How does a binder grip a helical surface where oily side chains sit right beside acidic and polar ones? Covering the hydrophobic groups is favourable, but any polar neighbour that loses its water needs a new partner. That is the problem posed by our target, a HigA family addiction module antidote protein from Bifidobacterium.

Here is the target: MSTSTTTTANGYYSTPGQILDEEFLQPLGISRYRLAKAIGVGETAIGEIVNGKRRISTAMAWRLSKALGTTAEFWSNLQNDYDLLTFDPTSLGDIRPLVTA

And here is the starting nanobody: DVQLVESGGGLVQPGGSLRLSCAASGFISSLLAMGWFRQAPGKEREFIGAIFRKAGATYYAVSEKGRFTISRDNSKNTLYLQMNSLRPEDTAVYYCAAVPVGAAFSESASDWSYWGQGTLVTVSS

Modelled complex:
Amino acid sequence: MSTSTTTTANGYYSTPGQILDEEFLQPLGISRYRLAKAIGVGETAIGEIVNGKRRISTAMAWRLSKALGTTAEFWSNLQNDYDLLTFDPTSLGDIRPLVTA
Amino acid sequence: DVQLVESGGGLVQPGGSLRLSCAASGFISSLLAMGWFRQAPGKEREFIGAIFRKAGATYYAVSEKGRFTISRDNSKNTLYLQMNSLRPEDTAVYYCAAVPVGAAFSESASDWSYWGQGTLVTVSS
Repeated sequence: MSTSTTTTANGYYSTPGQILDEEFLQPLGISRYRLAKAIGVGETAIGEIVNGKRRISTAMAWRLSKALGTTAEFWSNLQNDYDLLTFDPTSLGDIRPLVTA
Repeated sequence: DVQLVESGGGLVQPGGSLRLSCAASGFISSLLAMGWFRQAPGKEREFIGAIFRKAGATYYAVSEKGRFTISRDNSKNTLYLQMNSLRPEDTAVYYCAAVPVGAAFSESASDWSYWGQGTLVTVSS
């Protein structure tokens, strides 16, 4: 079975900002400028989120939820999923368990 | 409007695999996402995961990661749920659902606009 959708050109995970841009702003015809004005933030913040350079904070999750008709939890969960999926746990070195099975 | 029809449910032994399908028709170009829920006997509908229409990004409930995979075939307007390593507690009616662009998106079943009839999956030896 193909995964049928190479959802990104490089096969890496979609960032929350890509989902914001490709699934919400573009289909709704909402520019980054118009979104920024509507939610009271700078256009640079929206651009950095869309480009994957800035995380969606809790405050931003609420702002986006109000403007775009989602829950705030949707944005927070997207960000958390992305963070967990893209973190390399070997970067932490050896950590011994404090609990046993 | 949008019509969703699930198929592929049935009886399967623990440890087995099953692939569910959901054929979509109607105004599917207006959808934000399609997804899967399930309802075990005596419980509320539980979100499994979703796939976004434009980019095809997937989004899973934390509890369901690892055994279930959502995919699609755009040429057939069909959503799939691949279920592996099935357990008796996976016994449920599985529902395909969809939400349009502009509507609320959440893991709550009440926010989803279109629903299939459901297909029963029974995991029993």

Numbering runs sequentially along each chain, with no antibody scheme. All the structures and outcomes here are computed, and none has been checked by experiment.

At the start, the binder's CDR2 loop lies against the target's Ile19, Glu23 and Phe74, while CDR3 reaches Pro27, Leu28, Gly69 and Phe74. Each round makes substitutions in the best design so far, which we call the template.

## Round 1: position 52

We change the binder's phenylalanine 52 to lysine, and interaction with the target is predicted to be disfavoured. In the template, this CDR2 ring rests against the target's Ile19, Glu23 and Phe74. The variant has no dependable pose. Lysine could in principle pair with Glu23, but putting a charge among hydrophobic neighbours probably costs more than that would repay.

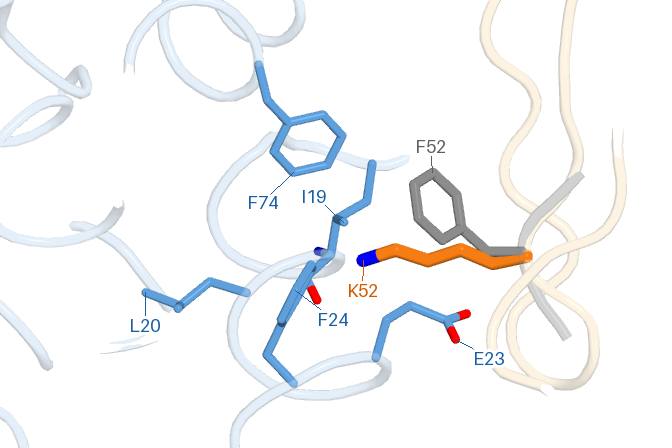
Phenylalanine 52 (gray) to lysine (orange), laid onto the template's pose, with target residues including Ile19, Glu23 and Phe74 in blue. Only one of the repeated predictions is pictured each time, with dashes for its possible hydrogen bonds; the discussion ignores those that don't recur across predictions.

## Round 2: positions 53 and 103

Changing arginine 53 to glycine and alanine 103 to valine is thought to leave the binder less able to bind. Arg53, in CDR2, only grazes the target's Glu23, and Ala103, in CDR3, only grazes its Gly69. Such faint contacts explain little, and the variant's placement is uncertain. Glycine might loosen its loop, or valine might crowd its surroundings, but we cannot separate the two.

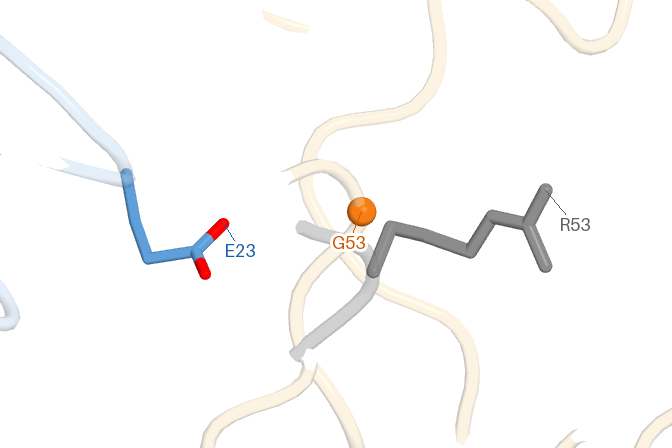
Arginine 53 to glycine, beside the target's Glu23.

## Round 3: position 59

For tyrosine 59 to isoleucine, predicted affinity is lower than the template's. This CDR2 tyrosine hydrogen-bonds to the target's Asn77 and lies against both Asn77 and Leu78. Isoleucine is shorter and has no hydroxyl, so it probably cannot do both jobs, although its own contacts are unresolved.

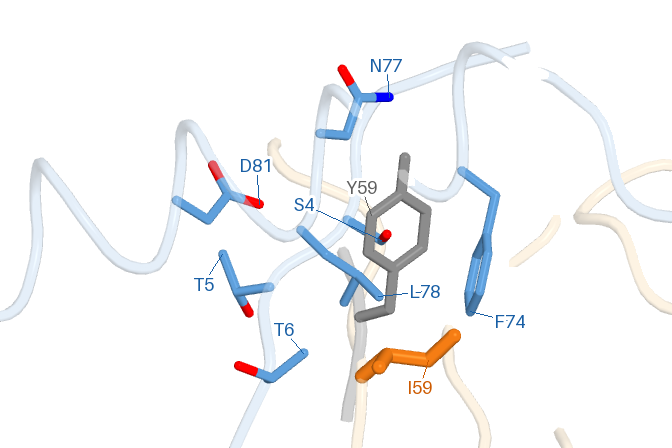
Tyrosine 59 to isoleucine, near the target's Phe74, Asn77 and Leu78.

## Round 4: position 105

With phenylalanine 105 to lysine, the modelled complex seems more loosely bound. In the template, this CDR3 ring meets the target's Phe74. We have no reliable view of the lysine, but a flexible, charged chain is presumably a poor partner for an aromatic face. The starting design remains our template.

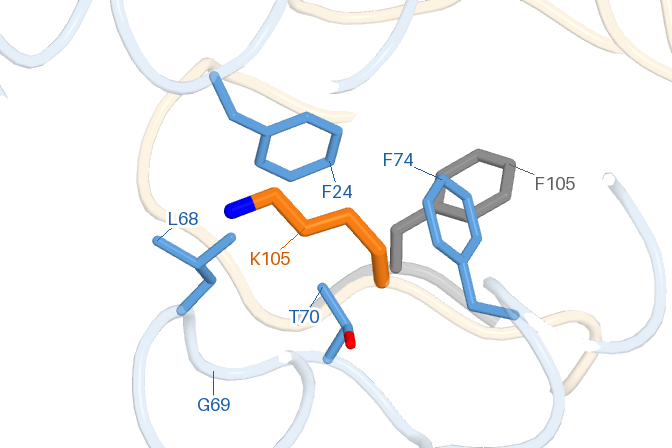
Phenylalanine 105 to lysine, near the target's Phe24, Gly69 and Phe74.

## Round 5: position 106

With serine 106 to threonine, the binder is expected to bind more tightly. Serine, in CDR3, hardly reaches the target's Thr71, whereas threonine settles against it. Threonine keeps the hydroxyl and adds a methyl group, which plausibly fills a small gap without giving up polarity. We carry Thr106 forward.

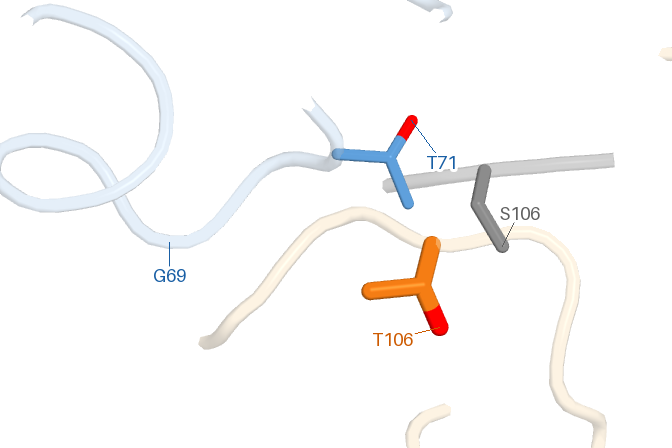
Serine 106 to threonine, beside the target's Gly69 and Thr71.

## Round 6: position 54

Given lysine 54 to tyrosine, the variant is expected to fall far short of the template in binding. Lys54, in CDR2, makes a backbone hydrogen bond to the target's Glu23. Tyrosine could offer the same backbone, so that contact does not explain the drop, and the new pose is uncertain. Perhaps losing a positive charge near acidic residues matters, or the broad ring fits poorly.

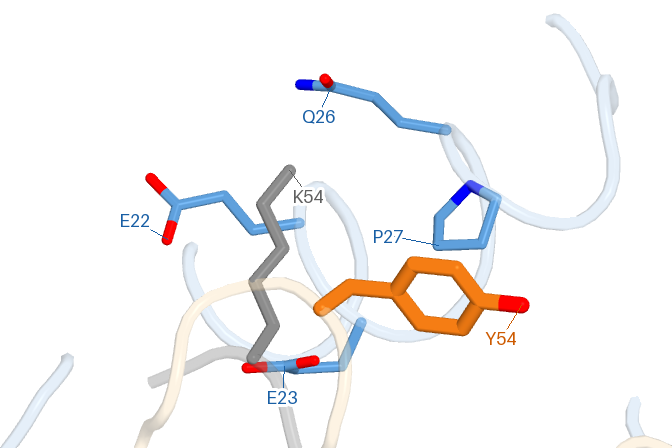
Lysine 54 to tyrosine, near the target's Glu22, Glu23, Gln26 and Pro27.

## Round 7: position 59

Now we change tyrosine 59 to tryptophan, and the interaction is predicted to be strongly disfavoured. In the current template, the tyrosine touches the target's Ser4 and Phe74 and hydrogen-bonds to Asn77. The variant cannot be placed with confidence. Tryptophan is still aromatic, but it is wider and holds its hydrogen-bond donor elsewhere, which may spoil the fit.

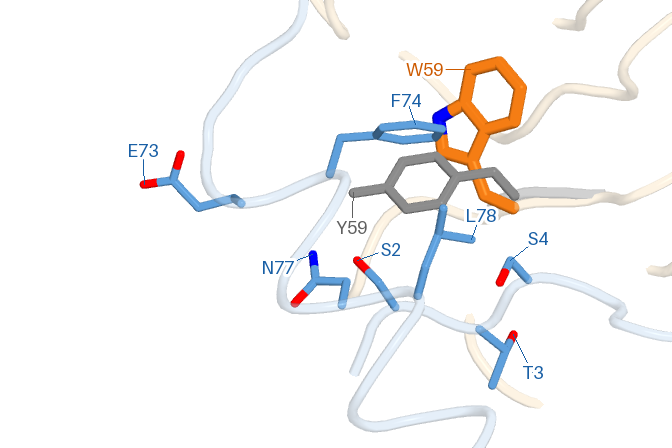
Tyrosine 59 to tryptophan, laid onto the template's pose near the target's Ser4, Phe74 and Asn77.

## Round 8: positions 31 and 106

Changing leucine 31 to isoleucine and threonine 106 to serine is thought to leave the binder less able to hold the target. Position 31, in CDR1, makes no lasting target contact with either side chain. Ser106 gives up the packing against the target's Thr71, and the binder's Ala104 no longer rests on the target's Gly69. Since this reverses round 5, the serine is the likelier cause, though isoleucine may contribute. Thr106 stays.

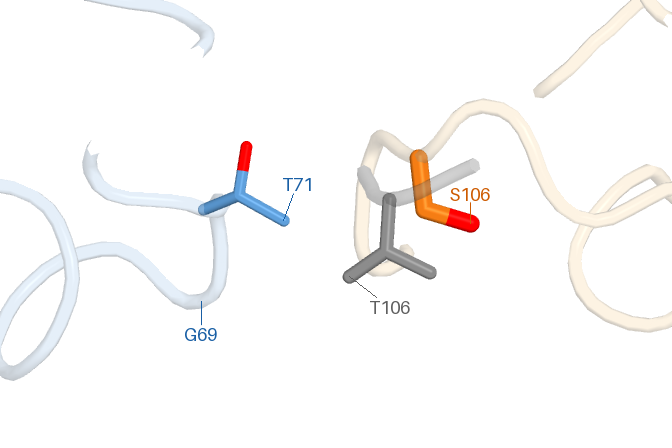
Threonine 106 to serine, beside the target's Gly69 and Thr71.

## Round 9: position 52

For phenylalanine 52 to tyrosine, computed affinity is far lower than the template's. The phenylalanine now sits against the target's Glu23, Phe24 and Phe74, and all we add is a hydroxyl. No trustworthy pose emerges, but one reading is that this spot has neither room nor a hydrogen-bond partner for that oxygen.

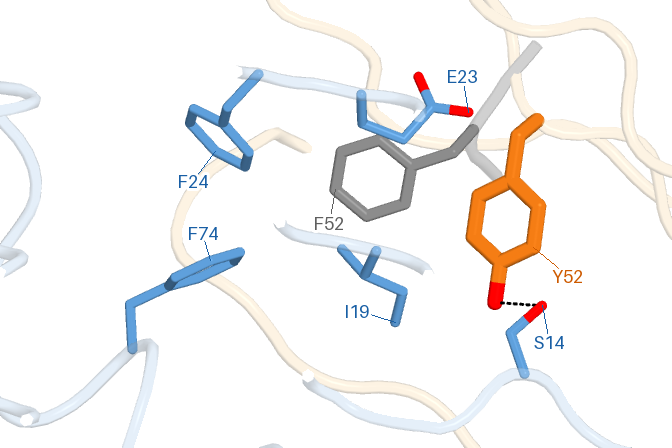
Phenylalanine 52 to tyrosine, among the target's Ile19, Glu23, Phe24 and Phe74.

## Round 10: position 52

With phenylalanine 52 to methionine, the predicted complex seems much more loosely bound. Methionine is hydrophobic, but it offers the target's Phe24 and Phe74 a flexible chain where they had a flat ring. Its placement is unresolved, yet the outcome suggests that being oily is not enough here.

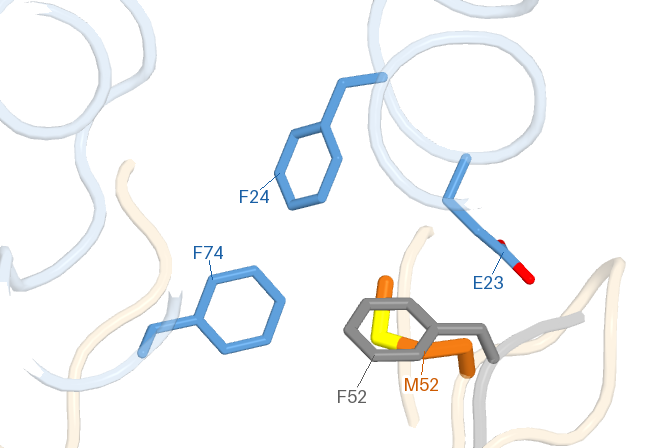
Phenylalanine 52 to methionine, with the target's Glu23, Phe24 and Phe74.

## Round 11: position 52

With phenylalanine 52 to valine, the binder is expected to bind far less tightly. Valine is short and branches close to the backbone, so it probably cannot span the target's Glu23, Phe24 and Phe74 as the ring does. Again we lack a firm pose, and the template keeps Phe52.

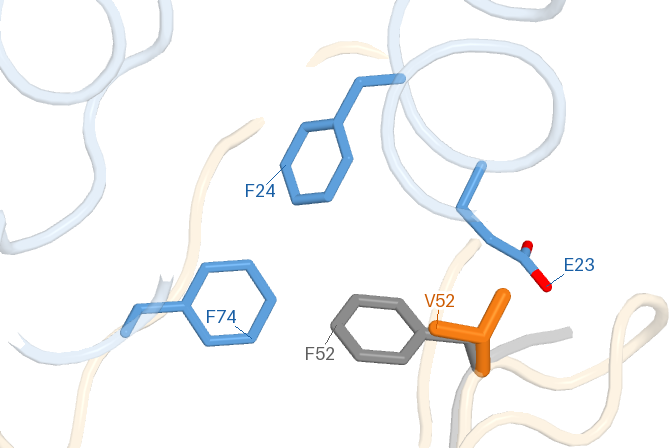
Phenylalanine 52 to valine, overlaid on the template's pose with the target's Glu23, Phe24 and Phe74.

## Round 12: position 54

Given lysine 54 to arginine, the variant is expected to surpass the template in binding. The backbone hydrogen bond to the target's Glu23 persists, and arginine also leans against its Pro27. Compare this with tyrosine in round 6. Both bring a flat group, but arginine keeps the positive charge and a flexible stem, which may let it add contact in an acidic neighbourhood. Arg54 joins the template.

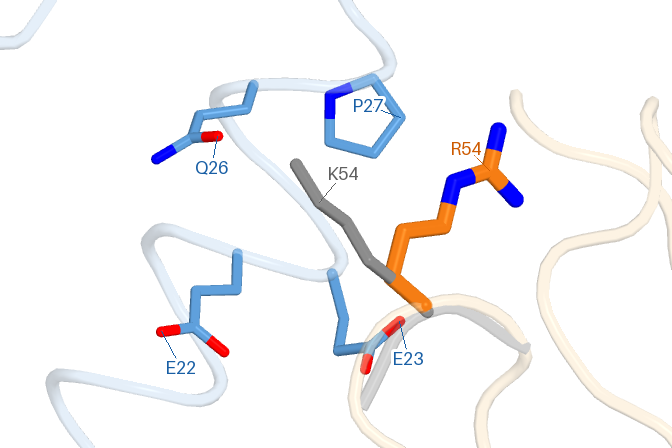
Lysine 54 to arginine, near the target's Glu22, Glu23, Gln26 and Pro27.

## Round 13: positions 55 and 103

We change alanine 55 to threonine and alanine 103 to glycine, and the interaction is predicted to be favoured. Ala55, in CDR2, offers just a backbone hydrogen bond to the target's Glu23. Threonine keeps it, adds hydrogen bonding to the same glutamate, and nestles against Glu22 and Glu23. The binder's Arg54 now presses on Glu23 too.

Position 103 has no stable target contact before or after. The contacts therefore point to threonine, whose hydroxyl suits a carboxylate, but glycine could also help by relaxing CDR3. We carry both forward.

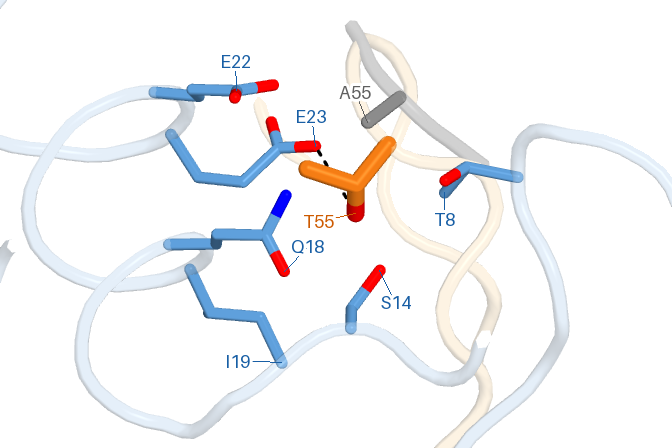
Alanine 55 to threonine, near the target's Ile19, Glu22 and Glu23.

## Round 14: position 52

Changing phenylalanine 52 to glutamine is thought to leave the binder much less able to bind. The ring that meets the target's Glu23, Phe24 and Phe74 gives way to a polar amide, and the pose becomes unreliable. Glutamine probably loses the aromatic packing and would also pay to shed its water.

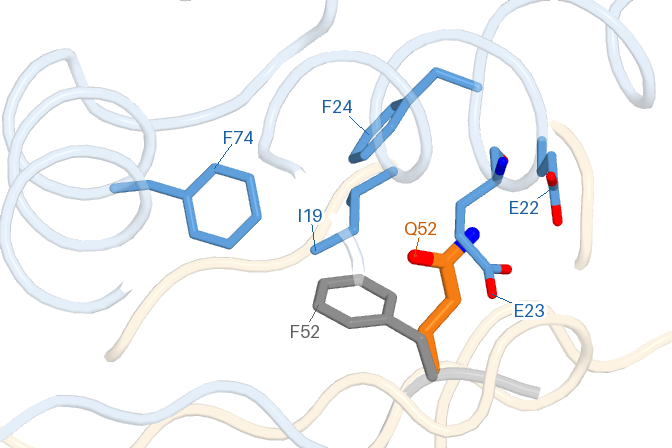
Phenylalanine 52 to glutamine, laid onto the template's pose near the target's Glu23, Phe24 and Phe74.

## Round 15: positions 52 and 53

For phenylalanine 52 to alanine with arginine 53 to histidine, predicted affinity is far below the template's. Alanine leaves only a methyl where the ring meets the target's Phe24 and Phe74, while Arg53 merely brushes its Glu23. Earlier rounds make the missing ring our main suspect, but with paired substitutions and no clear pose, histidine's share is unknown.

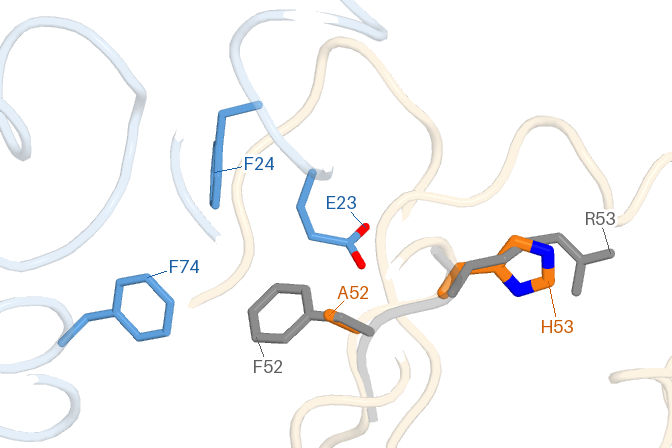
Phenylalanine 52 to alanine and arginine 53 to histidine, overlaid on the template's pose with the target's Glu23, Phe24 and Phe74.

## Round 16: position 59

With tyrosine 59 to glycine, the modelled complex seems far more loosely bound. The template's tyrosine lies against the target's Thr3, Phe74, Asn77 and Leu78 and hydrogen-bonds to Asn77. Glycine only skims Ser2, Thr3 and Ser4. Elsewhere, the binder's Phe47 picks up the target's Met1, and the binder's Phe52 and Thr55 pick up Ile19. Apparently those scattered gains cannot replace a well-seated side chain.

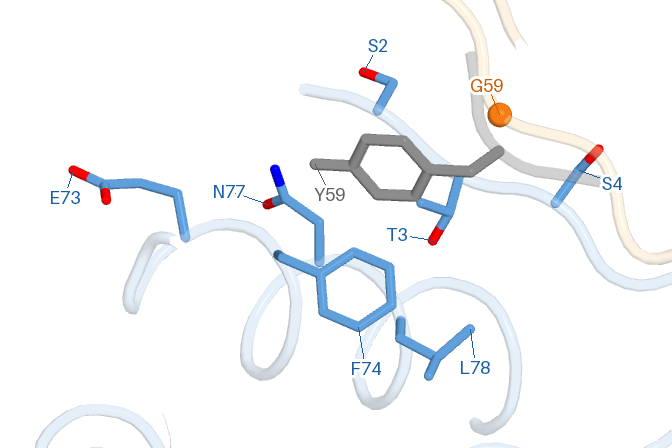
Tyrosine 59 to glycine, near the target's Thr3, Phe74, Asn77 and Leu78.

## Round 17: position 55

Given threonine 55 to glutamine, the variant is expected to fall short of the template in binding. Glutamine still lies against the target's Glu22 and Glu23 and keeps the backbone bond, but its other hydrogen bonding shifts from Glu23 to Glu22. Glu23 may be the more useful partner, or the longer side chain may cost more to hold still. Thr55 stays.

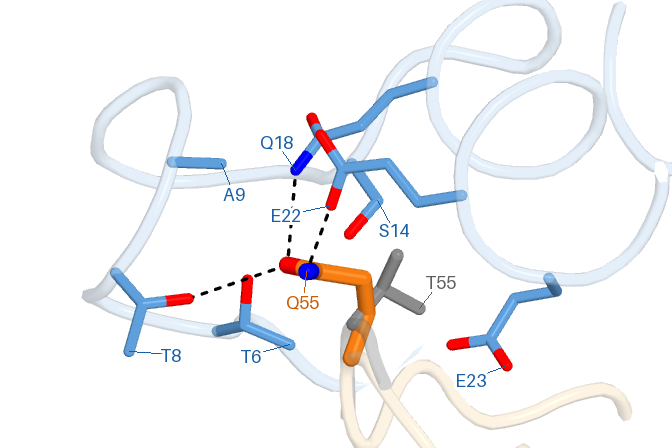
Threonine 55 to glutamine, near the target's Gln18, Glu22 and Glu23.

## What this target wants

The best design overall comes from round 13 and carries Arg54, Thr55, Gly103 and Thr106. It is predicted to bind far better than the start, and its interface is modelled with confidence.

Here is its sequence: DVQLVESGGGLVQPGGSLRLSCAASGFISSLLAMGWFRQAPGKEREFIGAIFRRTGATYYAVSEKGRFTISRDNSKNTLYLQMNSLRPEDTAVYYCAAVPVGGAFTESASDWSYWGQGTLVTVSS

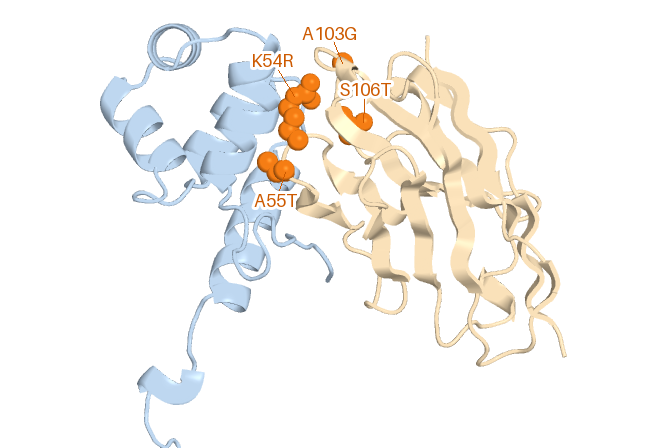
The whole final complex, with the target pale blue, the binder pale orange and the side chains that differ from the start as orange spheres.

The predictions favour an aromatic core around the target's Phe74: phenylalanine at binder positions 52 and 105, and tyrosine at 59, where it also hydrogen-bonds to the target's Asn77. The binder's Leu32, Ala57 and Val101 add nonpolar contact, though no round tests them.

Around that core, they favour arginine at 54 against the target's Glu23 and Pro27, and compact, hydroxyl-bearing threonines at 55, facing Glu22 and Glu23, and at 106, facing Thr71. The binder's Gly103 comes along with Thr55, and its own value is unknown.

They argue against lysine in place of either core phenylalanine, tyrosine at 54, glutamine at 55, and a smaller or larger side chain at 59. Above all, they argue for keeping phenylalanine at 52, where even an added hydroxyl is predicted to weaken binding sharply.